Mutating a minibinder against ribosomal protein bL17

The target was large ribosomal subunit protein bL17 from Thermotogota.

Target sequence: MRHRVKKKKLNRPHSQRLALMRGLARELFEHGTIITTTAKAKAVKPFVESIITKAKKAALYAKEINERSNGDPEIQALRSKNVALRREINRHFNDRKLVKKICDEIAVNYIDRNGGYTRIIKVGRRRGDAAELSILQLVETKSEENVEN

Starting binder sequence: QQAKEIFRILWNMHKHFYRLFKKARRSGSSKRAYYKYMADKVLDYFLDAREEERERQRERARQ

Folding the sequences together gives this model.
Amino acid sequence: MRHRVKKKKLNRPHSQRLALMRGLARELFEHGTIITTTAKAKAVKPFVESIITKAKKAALYAKEINERSNGDPEIQALRSKNVALRREINRHFNDRKLVKKICDEIAVNYIDRNGGYTRIIKVGRRRGDAAELSILQLVETKSEENVEN
Amino acid sequence: QQAKEIFRILWNMHKHFYRLFKKARRSGSSKRAYYKYMADKVLDYFLDAREEERERQRERARQ
């Protein structure tokens, strides 16, 4: 087990860090792109990608449910798995509309991709900012490439 | 090449938040001020990036 930094302060930095990560992840999923410090972008990227991985599984279960006939005995087990994954994601956001968007609108674009759902683009320092800034964004799909024209 | 991609991303972000601001203003949403703040903040990033690129081009032309 990793050792903590000893007695740094009474309030634990990991709880504040988790709240920051959830906020940044929420903004990214809601808007597709965020600007933050490079350190924060690098820290939140794996958190966001783990959520996308769970959301992809939920989307696949939802697709399977829709493809089966109403009498299929497997449907209830698939629904239970789908609901469990959406509940796991919702622990971070407490926002069912956002979780629905993540699973049904965002993750479906990545079903054929194994990782690489986000990218970081360094922007440099803004006036008065001490830390380097980066863009963190969801990777564009083929349907989004037409916007470039 | 990389600068053009950054310009495109920042400009699209600005339009996105400005559109949300207009929608929030029309509906009386409590998020109106936040979307305005974000639209303006992203515009500042865009203008800074564009000025930096223009300066880089001026330096190249002097060589």

Nothing was measured in a lab: the structures and the effects on binding are all computed predictions.

The first trial's variant, I6F+I9L+D44T, was predicted to lose much of the starting binder's affinity. On the binder's first helix, I6 had rested against target I121 and I9 against target I135, while D44 on the second helix had no lasting partner. The variant could not be placed reliably. Reshaping two hydrophobic contacts may have spoiled the fit, though no single mutation could be blamed.

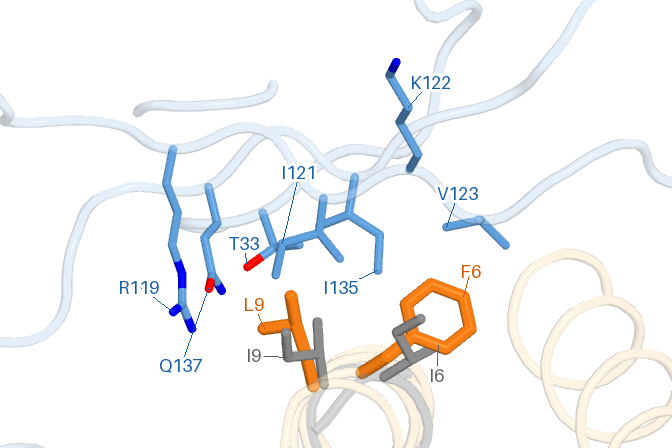
I6F and I9L overlaid on the starting pose near target I121 and I135, with old side chains gray, new ones orange and target residues blue. In every panel, a dashed line is a polar contact in that particular model; only those that persist from model to model count as bonds in the text.

The V42W change seemed to help greatly in the predictions. Valine at this second-helix position had made no consistent contact, whereas tryptophan lay across T33, I34 and I35 on a target strand. Binder L10 loosened its contact with target I35, and binder M13 left target I34 and I35, but the broad ring apparently more than compensated. This variant became the incumbent, the design on which further mutations were made.

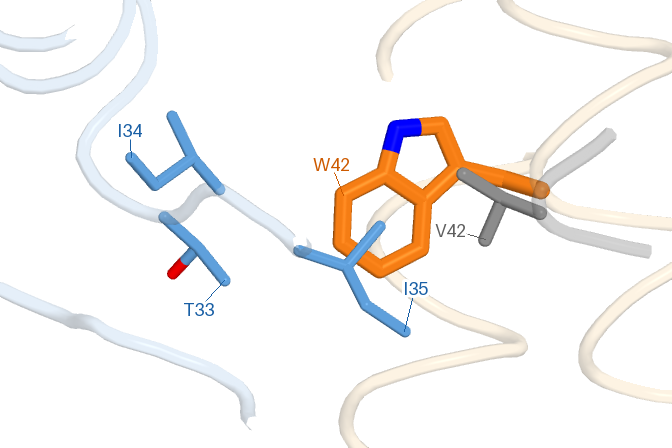
V42W beside target T33, I34 and I35.

Binding after R8S was predicted to be about the same. Binder R8 had sat close to target R119, and serine removed that pairing of positive charges without adding a contact. Any repulsion was probably minor, and the incumbent kept its arginine.

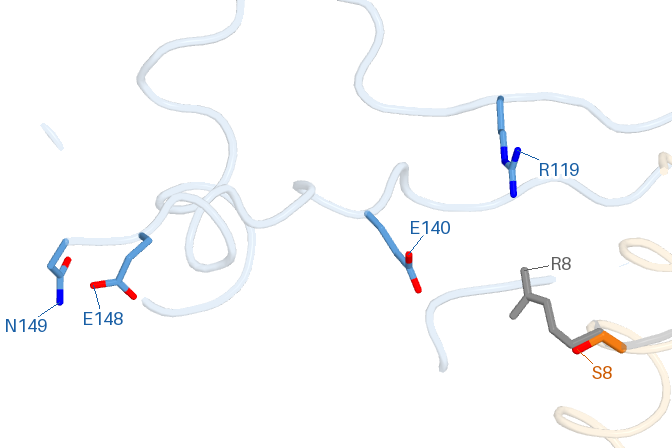
R8S near target R119, E140, E148 and N149.

The F17I variant was computed to lose a great deal of affinity. Both side chains touched target H31 from the first helix, but a flat aromatic ring may suit histidine better than a branched aliphatic group does. Elsewhere, binder Y45 lost its contact with target R126.

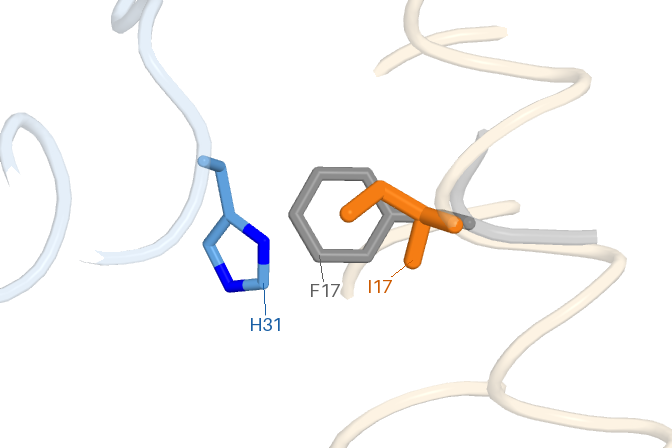
F17I beside target H31.

The Q1N+L10M+K41R change seemed to help modelled binding, and all three mutations entered the incumbent. Binder L10 had only grazed target I35 and I135, while the longer, flexible methionine settled against target V123. Binder R41 brushed target I35, which lysine had not, and position 1 stayed free. Methionine offered the likeliest explanation, but it was not tested alone.

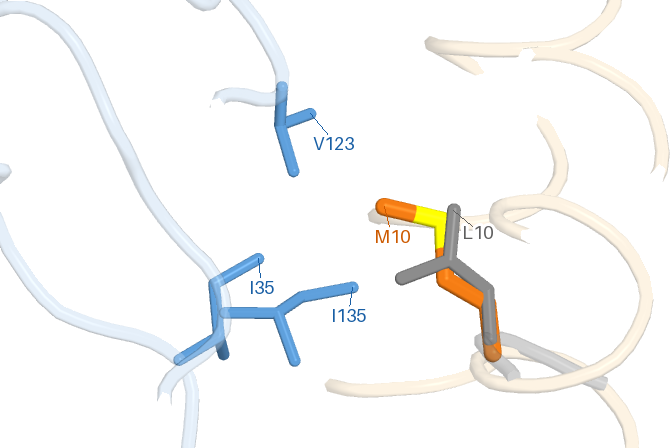
L10M among target I35, V123 and I135.

Binding after Q2S+K15I+W42Y was predicted to be much weaker. Tyrosine kept the contact with target I35 but missed T33 and I34, which tryptophan had covered. Serine gave up the contact between binder Q2 and target I121, and position 15 had no regular partner either way. Shrinking two contacting side chains plausibly left too little surface buried.

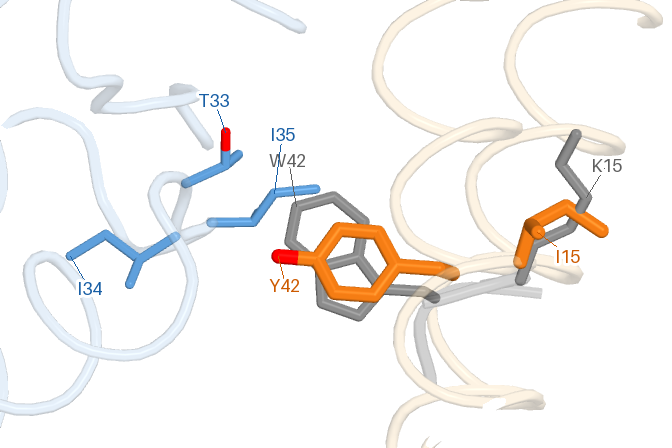
W42Y and K15I with target T33, I34 and I35.

The L20F+R41E+E52I variant suffered a large loss of predicted affinity and had no dependable pose. Binder L20, R41 and E52 had made only glancing contacts with target H31, I35 and R125, respectively. Such light contacts did not explain so large a drop.

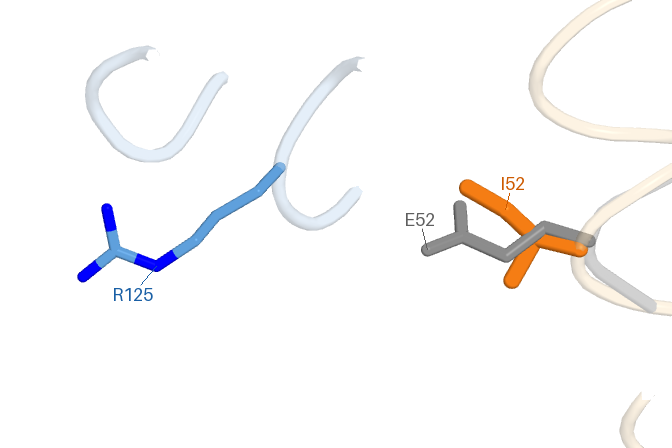
E52I overlaid on the incumbent's pose near target R125.

The Q2W+F17L change seemed to hurt badly in the model, leaving the binder's placement uncertain. Binder Q2 had lain against target I121, and binder F17 against target H31. Extra bulk at the first site, the missing ring at the second, or both could have been responsible.

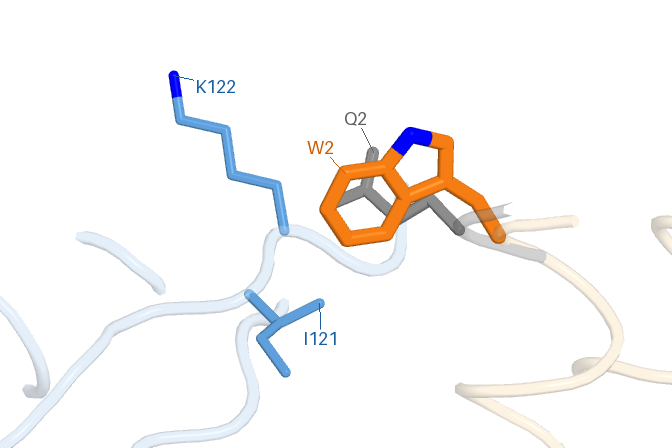
Q2W beside target I121 and K122.

Binding after R32E was expected to be essentially unchanged, and the mutation was not kept. Neither residue at this second-helix position engaged the target, which probably explains why even a charge reversal was tolerated.

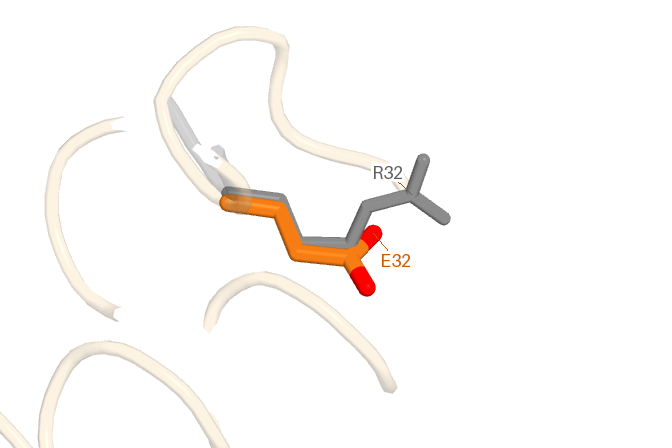
R32E, with no target residue close enough to draw.

The F7Y+D48E variant roughly kept its predicted affinity and did not replace the incumbent. Binder D48 had formed salt bridges with target loop residues R126 and R127. Glutamate leaned on both but bridged only to R126, while binder R41 gained a hydrogen bond to the backbone of target I35. Position 7 stayed out of contact. The gains and losses may have cancelled.

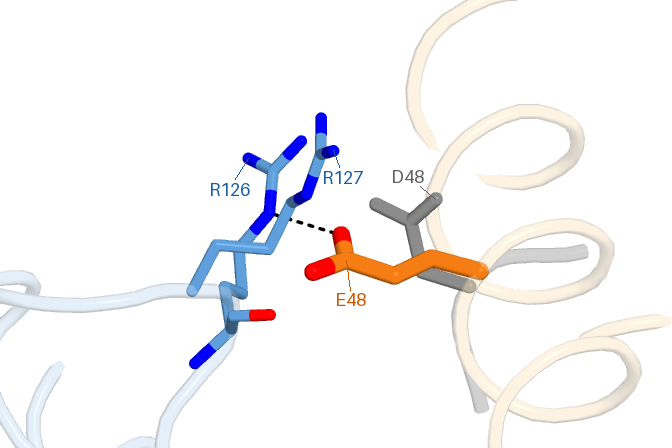
D48E beside target R126 and R127.

The I6F change, now on its own, seemed to hurt predicted binding severely. Isoleucine had fitted against target I121 and V123. Phenylalanine met target I35 and V123 instead, and the binder shifted, separating its Q2 from target I121 and breaking the salt bridge from its D48 to target R127. The ring was probably too bulky for the original arrangement.

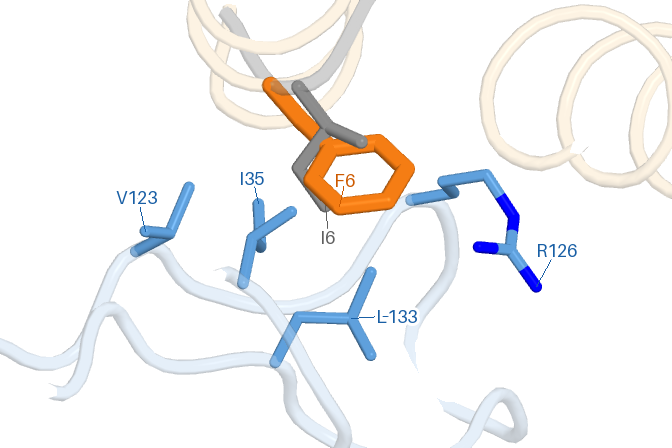
I6F near target I35 and V123, with the old binder overlaid on the new pose.

Binding after R8E+I9N was computed to be far weaker, with no trustworthy pose. Binder R8 had no persistent contact in this incumbent, but I9 had sat against target I135. Putting polar asparagine against that hydrophobic side chain was the more likely problem, although the trial did not separate the two mutations.

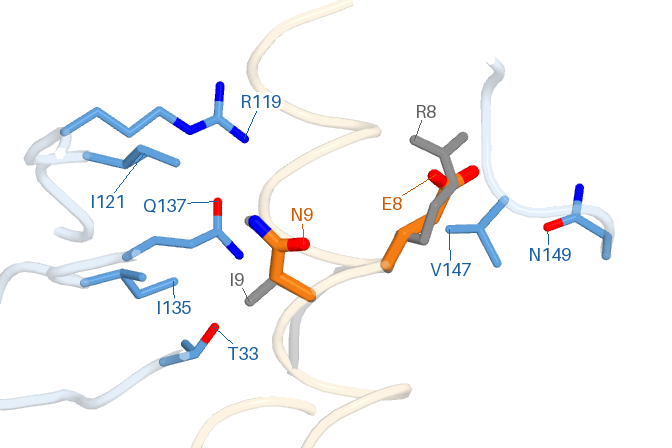
I9N and R8E overlaid on the incumbent's pose near target R119 and I135.

The E5Q+F17L+D48P variant was predicted to lose affinity sharply and could not be positioned with confidence. It removed the binder charges that had paired E5 with target R119 and D48 with target R126 and R127, along with the ring facing target H31. Proline also tends to disrupt helices, so several causes were plausible.

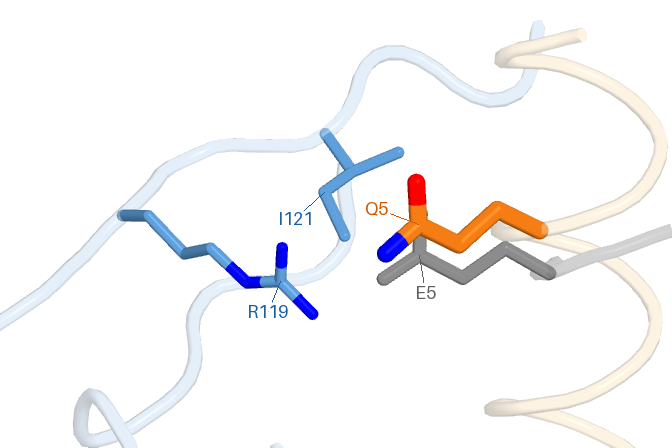
E5Q overlaid on the incumbent's pose near target R119 and I121.

The I6L change seemed to hurt in the predictions, though less than I6F had. Leucine held on to target V123 but lost I121. Binder W42 picked up target I135, yet binder Q2 again left target I121 and binder D48 lost its bridge to target R127. Since leucine and isoleucine are the same size, this site appeared sensitive to where the side chain branches.

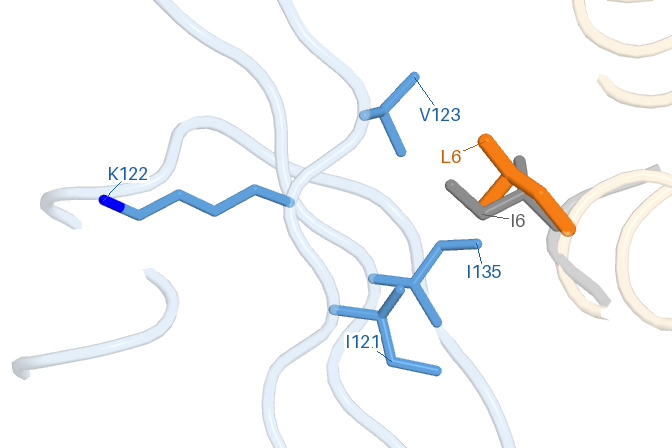
I6L among target I121, V123 and I135.

Binding after E5Y+I9L+W42H was modelled as much weaker, and no convincing pose emerged. The original residues had supplied the salt bridge to target R119, the contact with target I135 and the cover over target T33, I34 and I35. With all three sites altered together, their shares of the loss were unknown.

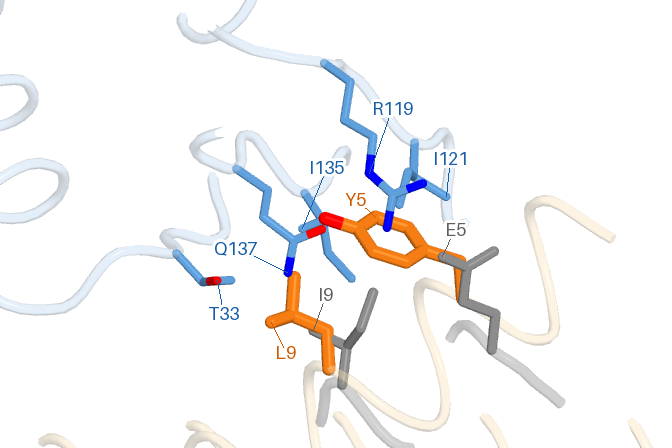
I9L and E5Y overlaid on the incumbent's pose near target R119 and I135.

The R8D+F17L variant lost predicted affinity. Position 8 had no stable partner before or after, and leucine still reached target H31, but binder Q2 slipped off target I121. Together with F17I, this suggested that an aliphatic contact with the histidine was a poor substitute for an aromatic one, though R8D could have contributed.

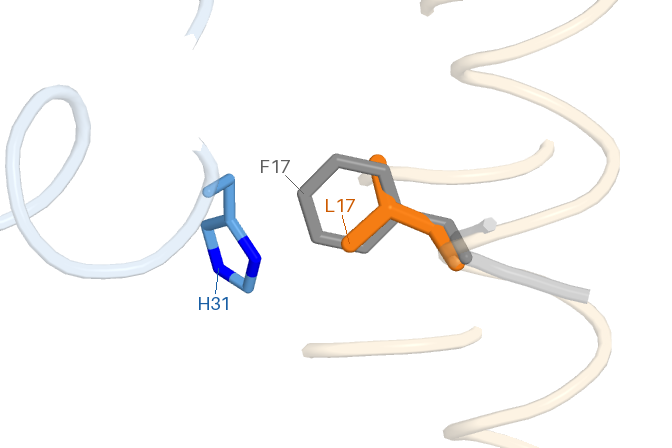
F17L beside target H31.

The N12E+Y18F+W42Y change seemed to hurt computed binding greatly, leaving the pose unresolved. Binder N12 and Y18 had made no sustained contact, so suspicion fell on replacing the tryptophan that spanned target T33, I34 and I35. As before, however, W42Y came with other mutations.

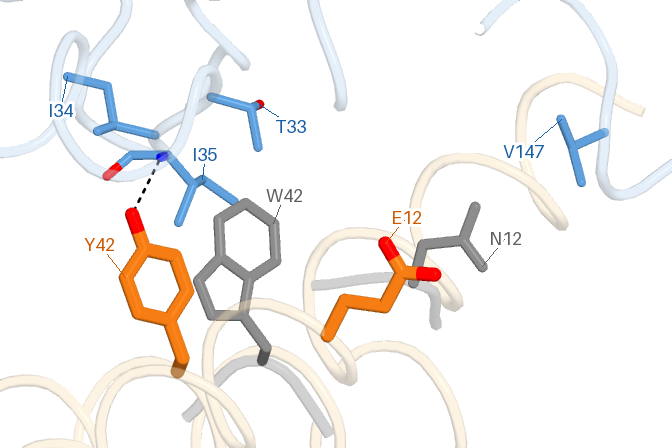
W42Y and N12E with target T33, I34, I35 and V147.

Binding after F7L+E52Q was predicted to be stronger, and both mutations joined the incumbent. Binder E52 had only skimmed target R125, whereas glutamine made a hydrogen bond to its backbone. An amide can donate a hydrogen bond where a carboxylate cannot, which may explain the gain. Position 7 remained off the interface, but an indirect effect of F7L could not be excluded.

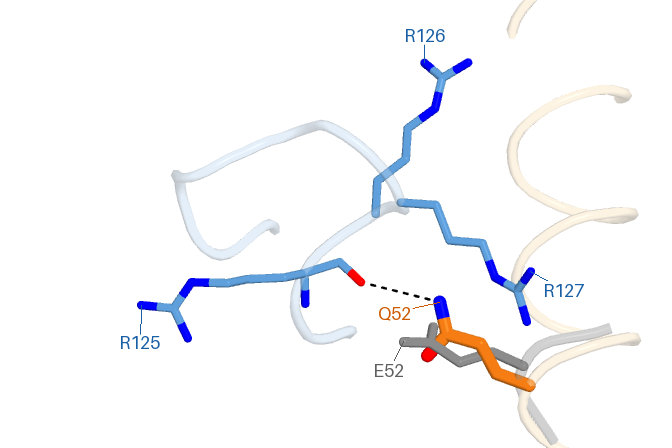
E52Q beside target R125, R126 and R127.

The I9F+N12Y+K15H variant was predicted to lose much of its affinity and lacked a reliable placement. Binder I9 had nestled against target I135, while binder N12 and K15 had just brushed target N149. Crowding by phenylalanine at position 9 was a reasonable but unproven explanation.

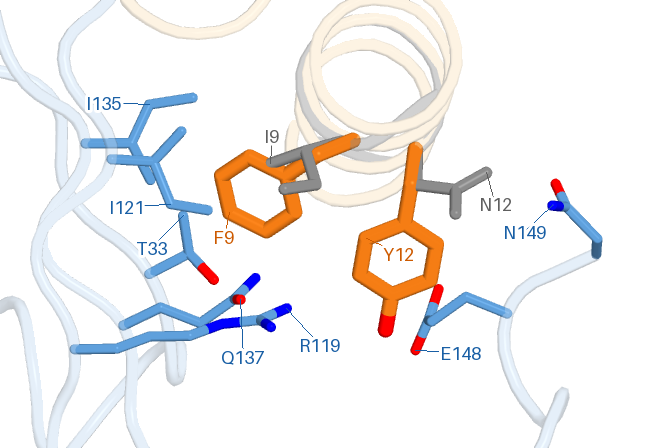
I9F and N12Y overlaid on the incumbent's pose near target I135 and N149.

The best design overall carried Q1N+F7L+L10M+K41R+V42W+E52Q. It had a confidently modelled interface and was predicted to bind far better than the starting binder.

Final binder sequence: NQAKEILRIMWNMHKHFYRLFKKARRSGSSKRAYYKYMADRWLDYFLDAREQERERQRERARQ

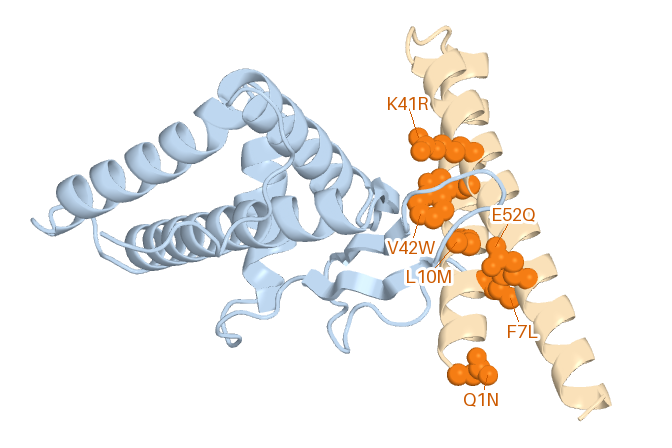
The final complex, with the target pale blue, the binder pale orange and side chains that differ from the start as orange spheres.

The predictions favored a binder that covered the target's strands with closely fitted hydrophobic side chains. Tryptophan at binder position 42, spanning target T33, I34 and I35, gave the clearest gain. Position 6 did best with isoleucine against target I121 and V123. Binder I9 against target I135 and binder M10 against target V123 were also favored, although that evidence came only from combined mutations. At target H31, the preferred partner was the aromatic ring of binder F17.

Around that core, the favored design used polar side chains. Binder E5 paired with target R119, and in the final pose binder D44, rather than D48, bridged to target R126. Neutral Q52 on the binder bonded to the backbone of target R125. Binder M13 and Y45 added packing, and binder H16 and Y34 made hydrogen bonds to target H31 and E27, respectively, but these four were never varied.

The predictions argued against leucine or phenylalanine at binder position 6 and aliphatic residues at 17. Less directly, they disfavored replacing I9 or putting a smaller ring at 42. They left room for variation at peripheral positions such as 8 and 32, while favoring a close match of side-chain shape wherever the binder met the target's hydrophobic strands.